Nanobody variants against a bacterial NifU C-terminal domain protein

A surface that mixes methionine and phenylalanine with polar and acidic side chains poses a chemical problem: a binder has to cover the nonpolar groups without leaving buried polar atoms unpaired. Here that surface is a mostly helical site on a bacterial NIF system FeS cluster assembly NifU C-terminal domain-containing protein, and the binder is a 126-residue nanobody. All structures and effects described are predictions from a structural model, plausible but untested by experiment.

Target sequence: MVASTSDPQVNMVLENIETMVASEGGRLELVDLGDTSLHVKYLPGVNEECPECVPTRDNVEMFMTMSLKLHAPLITDVTVEEGPPNV

Starting nanobody: EVQLVESGGGLVQPGGSLRLSCAASGRFFSRKDMAWYRQAPGKGRELVAGITSGGSTNYADSVKGRFTISRDNAKNTLYLQMNSLRPEDTAVYYCVASHFNFGNLLLLPEGAFDYWGQGTLVTVSS

This is the structural model for those sequences.
């Protein structure tokens, strides 16, 4: 699971997105949470049977940004950095 | 590809019950998170209830305690049991599914659901 922040609403979003990436073997790492910014690192999973099933960095950024707009709207600056595969 | 077809809508008096069904084609059903949305006349769509592929359920506060979402993977069918219906429950109800699996479907925007049925109308009126 991704590390908790001091913001319960951000934590809810992070946990939900981490569940999505973990379903295909990926992982999120929290890099930093500012007053209006969130920076995470996405380590994608590998699915040789269905490569398209693995969320892309762009997918993660989109879902995170959309979810934060609904549930933690003070976060307006989202950075999703792609790391190495989570092997 | 997957198609979703809702049924079971109709006219019911306040306090009544209805059970909605959603038939899914193909083998998509058991691996996907699914949900029910509704859209009242002149309003936006809202998520009513969600059920994950693992069976965890979440409900909007407006329906909690009155509606129950369930799935039958053997029949490729999603259900919504609606009890104690109120006039404000009047809406077109949509069966939906997501390409990706999430932990809490209530946290998702409408755009996170890739597959939509045509809808079934529920009218709650005297």
């Amino acid at each position: 699971m991704v590390a908790s922040t001091s913001d319960p609403q951000v934590n809810m979003v992070l946990e939900n997105i981490e569940t999505m990436v973990a379903s295909e073997g990926g992982r999120l790492e929290l890099v930093d949470l500012g007053d209006t910014s969130l920076h995470v690192k996405y380590l994608p999973g590998v699915n040789e049977e269905c490569p398209e099933c693995v969320p892309t960095r762009d997918n993660v950024e989109m879902f995170m940004t959309m979810s934060l707009k609904l549930h933690a709207p003070l976060i307006t600056d989202v950075t999703v950095e792609e790391g190495p595969p989570n092997v | 590809e997957v198609q979703l077809v809702e049924s079971g809508g109709g006219l019911v008096q306040p306090g009544g019950s209805l059970r909605l069904s959603c038939a899914a084609s193909g083998r998509f059903f058991s691996r996907k998170d699914m949900a029910w949305y509704r859209q009242a006349p002149g309003k936006g769509r809202e998520l009513v209830a969600g059920i994950t592929s693992g069976g965890s359920t979440n409900y909007a506060d407006s329906v909690k305690g009155r509606f129950t979402i369930s799935r039958d993977n053997a029949k490729n069918t999603l259900y919504l049991q609606m009890n104690s219906l109120r006039p404000e429950d009047t809406a077109v109800y949509y069966c939906v599914a997501s390409h990706f699996n999430f932990g809490n479907l209530l946290l998702l925007p409408e755009g996170a659901f890739d597959y939509w049925g045509q809808g079934t109308l529920v009218t709650v009126s005297s």

Residues are numbered sequentially along each chain, not by an antibody scheme. Every mutation lies in the nanobody's CDR3 loop, and each mutant is compared with the parent sequence, meaning the best design up to that point.

F102I replaces a phenylalanine that rests against target residues N16, M20 and F63. The mutant is a poorer predicted binder. It cannot be placed reliably on the target, so its contacts are unknown, but the shorter, branched isoleucine may be unable to fill the space of the flat ring.

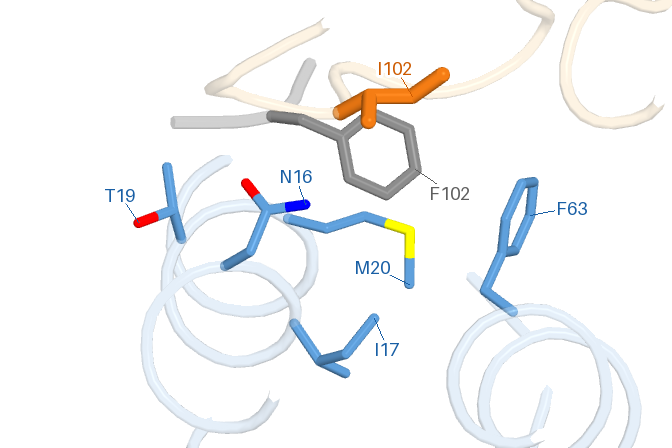
F102I beside target N16, M20 and F63, with the old side chain in gray, the new one in orange and target residues in blue. Each close-up shows one of several predicted models, with close polar atoms joined by dashes; the text follows the consensus of the predictions, so the two can differ.

L107M alters a leucine that touches target M12, N16 and H71 and hydrogen-bonds to H71 through its backbone. Predicted affinity is essentially unchanged, and the leucine stays. Methionine gives up N16 but keeps the other contacts, suggesting that a second flexible nonpolar side chain can do much the same job.

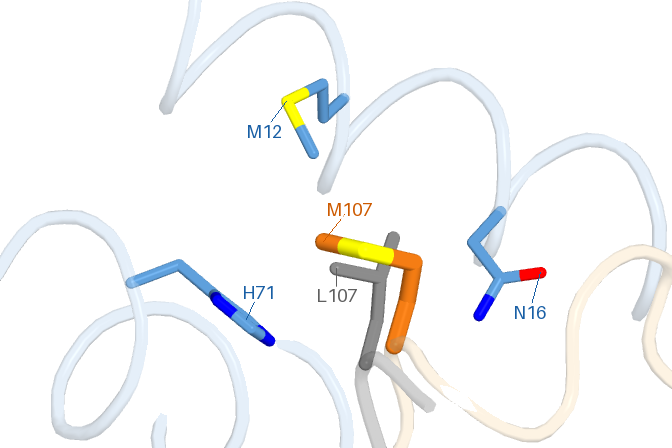
L107M with target M12, N16 and H71.

L107Y puts an aromatic ring in place of the same leucine, next to target M12, N16 and H71. The predicted effect is neutral, and the parent sequence is retained. Tyrosine lies against M12 alone and preserves the backbone bond to H71, so these may be the more important of the leucine's contacts.

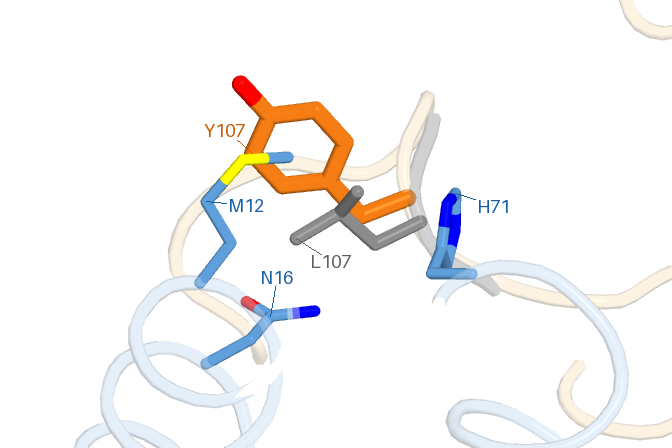
L107Y with target M12, N16 and H71.

L108T changes a leucine that only grazes target N16 and L70. Predicted affinity rises, and the mutant becomes the parent sequence. T108 forms a hydrogen bond with target N16, and the backbone of binder L107 gains one with target S67. The likely benefit is that a little-used nonpolar side chain gives way to a small polar one suited to the asparagine's amide.

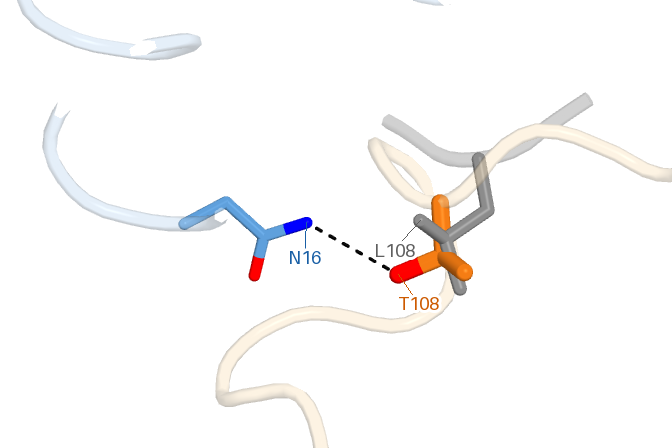
L108T next to target N16.

P109V removes a proline that sits on target F63 and M66 in this parent sequence. The predicted effect is strongly negative. Valine contacts M66 and S67 but not F63, and the bond from binder L107 to target S67 disappears. New contacts from binder F28 to target C50 and binder R31 to target E24 do not compensate. Proline restricts the backbone and probably holds the loop in a shape that fits the helix.

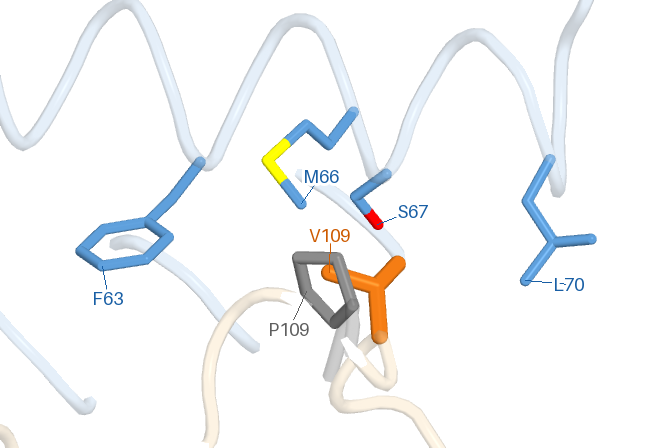
P109V among target F63, M66, S67 and L70.

G103N+A112M enlarges a glycine whose backbone bonds to target N16 and an alanine that touches target F63. Predicted affinity falls. Yet N103 keeps its backbone bond and adds a hydrogen bond to target T19, M112 also reaches target M62, and further polar contacts appear elsewhere. Binder L107, however, leaves target N16 and switches its backbone bond from S67 to H71. The added bulk may displace the loop, though neither mutation can be blamed alone.

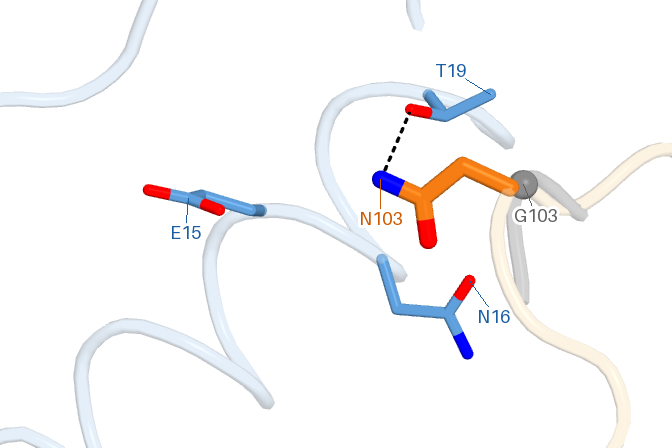
G103N near target E15, N16 and T19.

F102Y adds a hydroxyl to the ring that lies against target N16, M20 and F63. This mutant is a much poorer predicted binder. Of those partners tyrosine retains only M20, and binder L107 exchanges its packing against target H71 for a backbone bond. A snug, largely nonpolar niche may have neither room nor a partner for the hydroxyl.

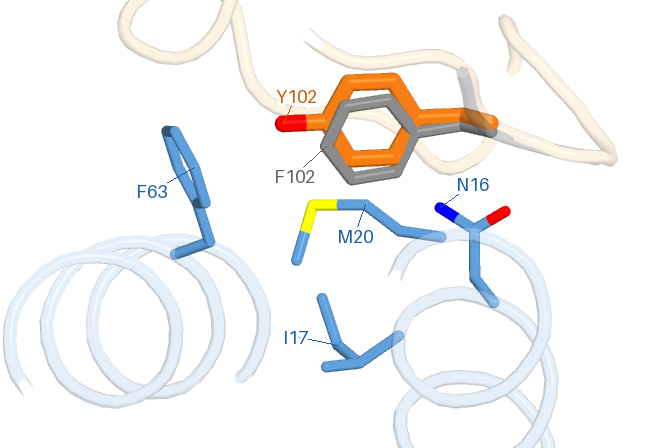
F102Y with target N16, I17, M20 and F63.

G111E gives a side chain to a position in only marginal contact with target F63 and M66. Predicted affinity rises sharply, and G111E joins L108T in the parent sequence. The glutamate lies along target M62 and M66, while the backbone of binder L106 gains a hydrogen bond to target H71. No salt bridge appears, so the gain probably reflects the side chain's carbons covering the methionines, or a less flexible loop once glycine is gone.

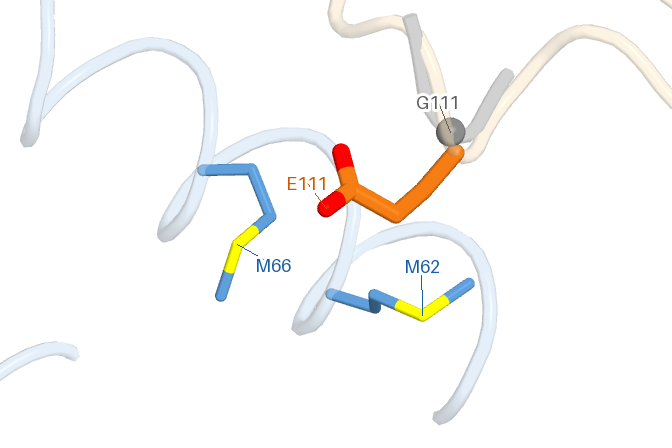
G111E alongside target M62 and M66.

F102L swaps the ring contacting target N16, M20 and F63 for an aliphatic side chain. The predicted effect is large and negative. Leucine only brushes N16 and M20, and binder G103, L106 and L107 lose their backbone bonds to the target, although binder N101 gains a bond to target S23. Hydrophobicity alone seems insufficient, and the ring's size and shape may help seat the surrounding loop.

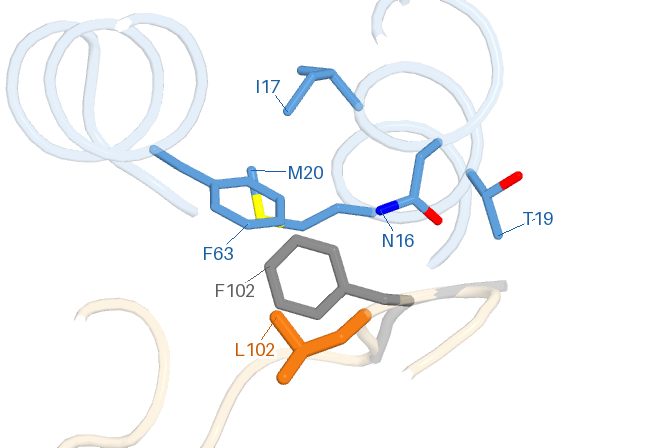
F102L among target N16, I17, T19, M20 and F63.

H99F+L107N changes a histidine at the fringe of target E52 and C53, together with the leucine on target M12, N16 and H71. Predicted affinity falls steeply. F99 settles against E52 and C53, and N107 still touches M12 and H71, its backbone bond moving from S67 to H71. Binder L106 loses its bond to H71, and binder E111 leaves target M62. A polar amide beside target M12 is a plausible cost, but it cannot be separated from H99F.

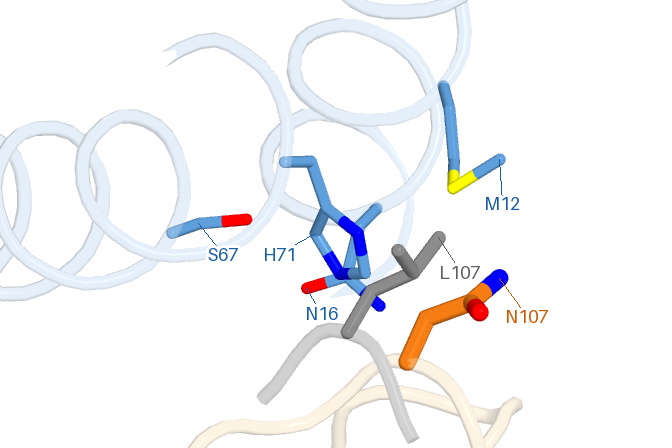
L107N with target M12, N16, S67 and H71.

E111L replaces the glutamate spanning target M62 and M66. Predicted affinity holds about level, so E111 remains. Leucine contacts only M62. That an uncharged residue serves about as well suggests that having a side chain against this methionine surface matters more than its charge.

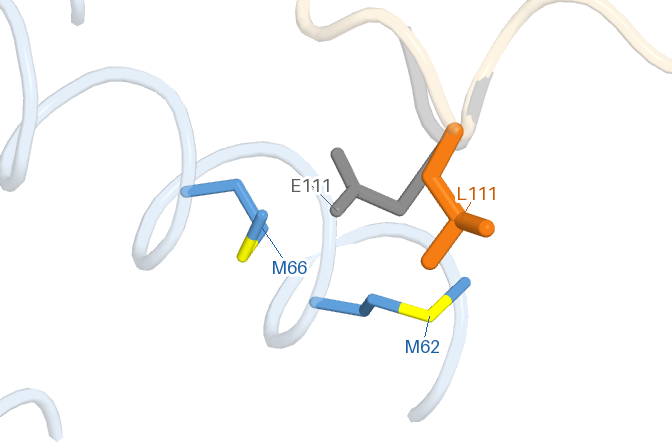
E111L alongside target M62 and M66.

F102S+T108N alters both the ring on target N16, M20 and F63 and the threonine bonded to N16. The result is a far poorer predicted binder. N108 preserves that hydrogen bond, whereas S102 makes only glancing contact with target N16, T19 and M20, and binder L106 loses its bond to target H71. Loss of the ring is the likelier cause, given the single mutants at 102, but T108N is not tested alone.

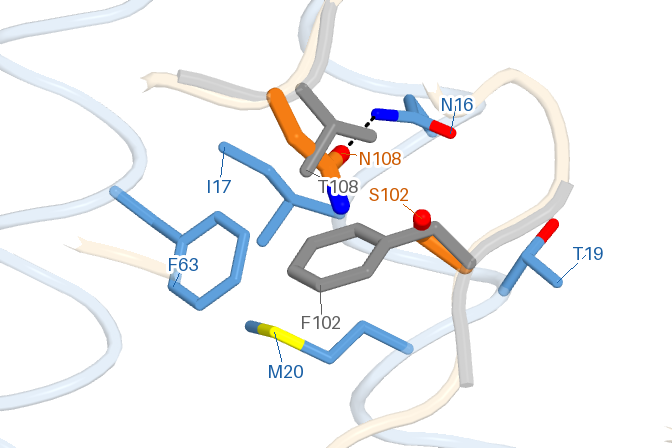
F102S+T108N near target N16, T19, M20 and F63.

F102Y+T108I changes the same pair, the phenylalanine contacting target N16, M20 and F63 and the threonine paired with N16. The predicted effect is strongly negative. No dependable binding arrangement emerges. F102Y is damaging by itself, and isoleucine has no hydroxyl to offer N16, which may add to the loss.

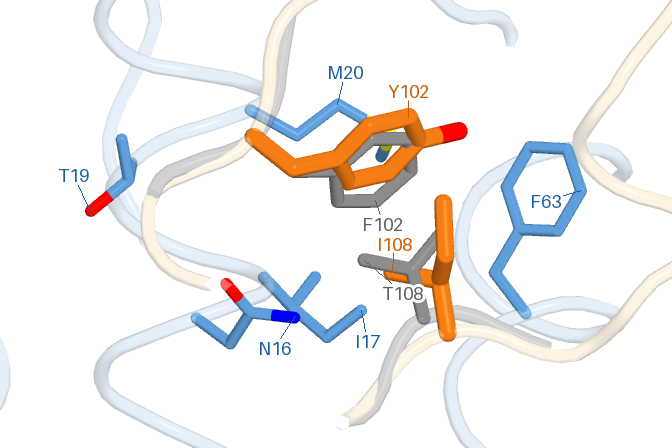
F102Y+T108I with target N16, T19, M20 and F63.

P109Y puts a large aromatic residue where proline meets target F63 and M66. Predicted affinity falls a long way. Tyrosine keeps only M66, binder L106 and T108 lose their hydrogen bonds, and binder E111 parts from target M62. A new bond from binder H99 to the backbone of target E52 does not make up for this. As with valine, the disturbance spreads to neighbors, consistent with proline shaping the loop.

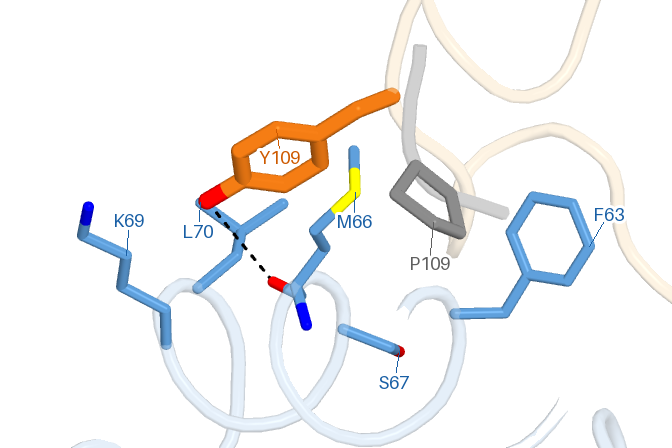
P109Y among target F63, M66, S67, K69 and L70.

F100L+L107D replaces a phenylalanine that contacts target M20, P55, N59 and F63, along with the leucine on target M12, N16 and H71. This is a much poorer predicted binder, and its position on the target is uncertain. Shrinking the ring and placing a charge beside a methionine could each be costly, but their shares are unknown.

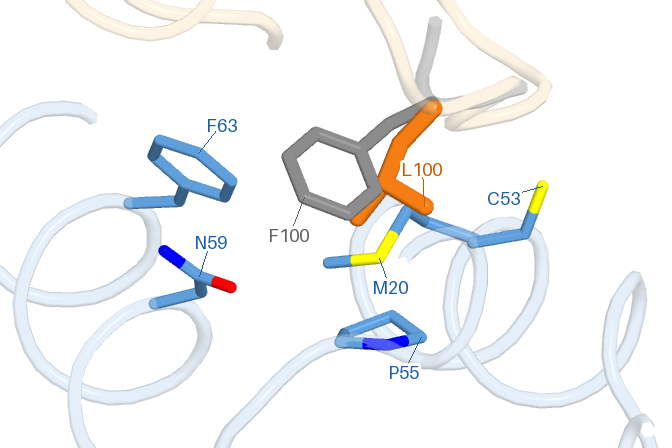
F100L laid onto the earlier design's pose, with target M20, C53, P55, N59 and F63.

F102R+L107T exchanges the ring against target N16, M20 and F63 for arginine, and the leucine against target M12, N16 and H71 for threonine. Predicted affinity falls sharply. The modelled complex is too uncertain to supply contacts. A charge in the mostly nonpolar space around position 102 is probably unfavorable, and the shorter side chain at 107 may also contribute.

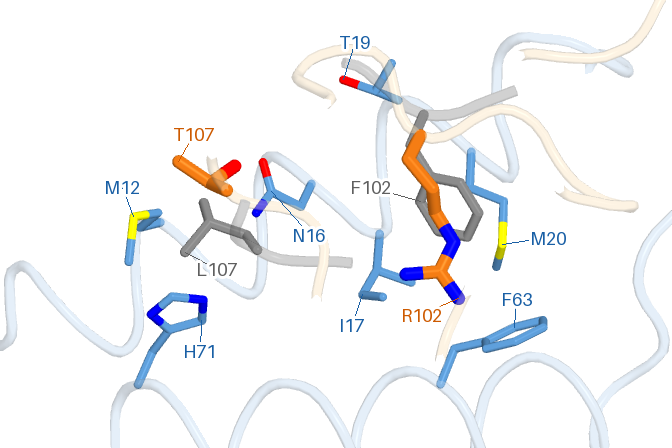
F102R+L107T with target M12, N16, M20, F63 and H71.

N101R+N104T changes two asparagines, the first lightly touching target T19, M20 and S23 and the second bonded through its backbone to target N16. The predicted effect is positive, and both mutations enter the parent sequence. R101 lies against target S23, hydrogen-bonds to its backbone and forms a salt bridge with target E24. T104 keeps the backbone bond and adds packing against N16. A long cationic side chain suits this acidic edge of the site, but either mutation or both could account for the gain.

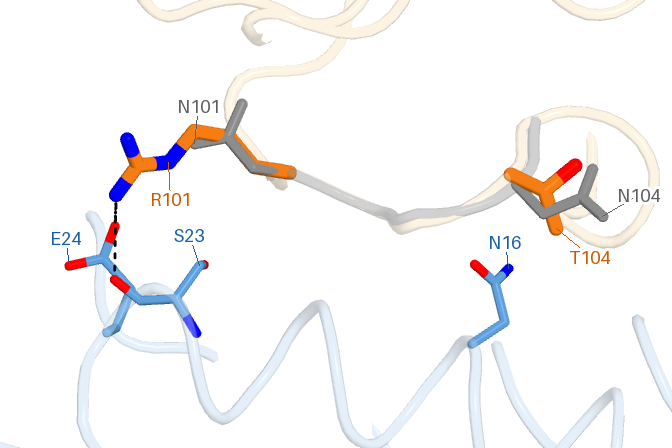
N101R+N104T beside target N16, S23 and E24.

F102Y is now made in this parent sequence, where the phenylalanine still touches target N16, M20 and F63. The mutant is a far poorer predicted binder. Tyrosine holds N16 and M20 but loses F63, and binder E111 leaves target M62. Added contacts from binder H99 to target E52 and binder P109 to target S67 do not offset this. Losing F63 in two backgrounds suggests that the hydroxyl keeps the ring from seating fully.

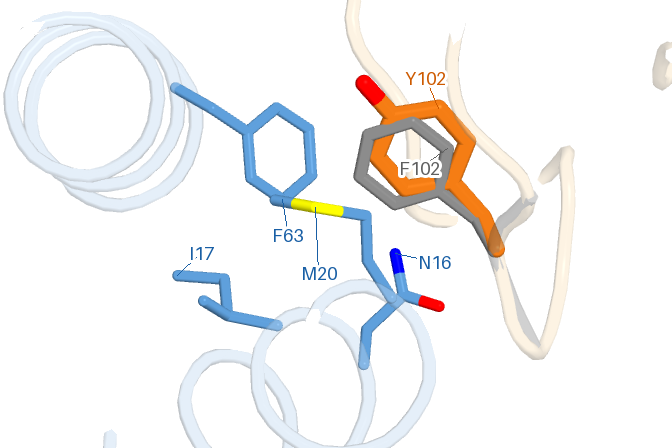
F102Y among target N16, I17, M20 and F63.

The best design of the series is N101R+N104T+L108T+G111E. It is a much better predicted binder than the starting nanobody, and its interface is modelled with confidence.

Final nanobody: EVQLVESGGGLVQPGGSLRLSCAASGRFFSRKDMAWYRQAPGKGRELVAGITSGGSTNYADSVKGRFTISRDNAKNTLYLQMNSLRPEDTAVYYCVASHFRFGTLLLTPEEAFDYWGQGTLVTVSS

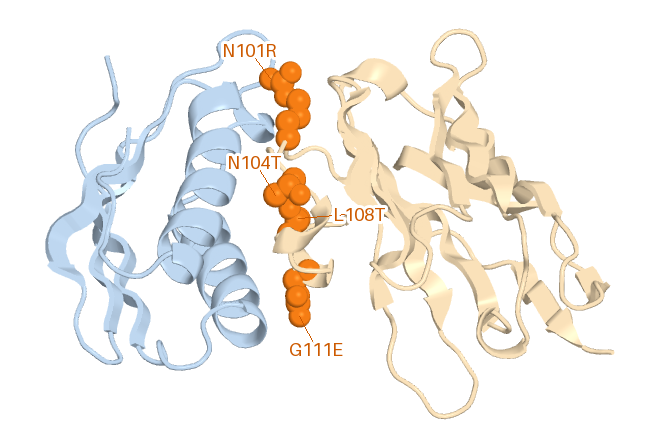
The whole final complex, with the target in pale blue, the binder in pale orange and side chains that differ from the start as orange spheres.

The predictions favor a CDR3 loop that covers target M20 and F63 with phenylalanines at binder positions 100 and 102. The case is strongest at 102, where isoleucine, leucine and even tyrosine each lower predicted affinity, while that for F100 rests on its contacts and one double mutant. Proline is favored at 109, against target F63 and M66. Position 107 accepts leucine, methionine or tyrosine beside target M12, and position 111 does better with a side chain that reaches target M62, whether glutamate or leucine, than with glycine.

Around this nonpolar center, the predictions favor matched polar groups. Target N16 takes hydrogen bonds from binder T108 and the backbone at 103 and 104, and binder R101, tested only together with T104, pairs with target E24. They argue against replacing F102 or P109 and, less certainly because the mutations come in pairs, against small polar or charged residues at 107 and added bulk at 103 and 112. New contacts at the rim do not raise predicted affinity in any mutant that disturbs those two central residues.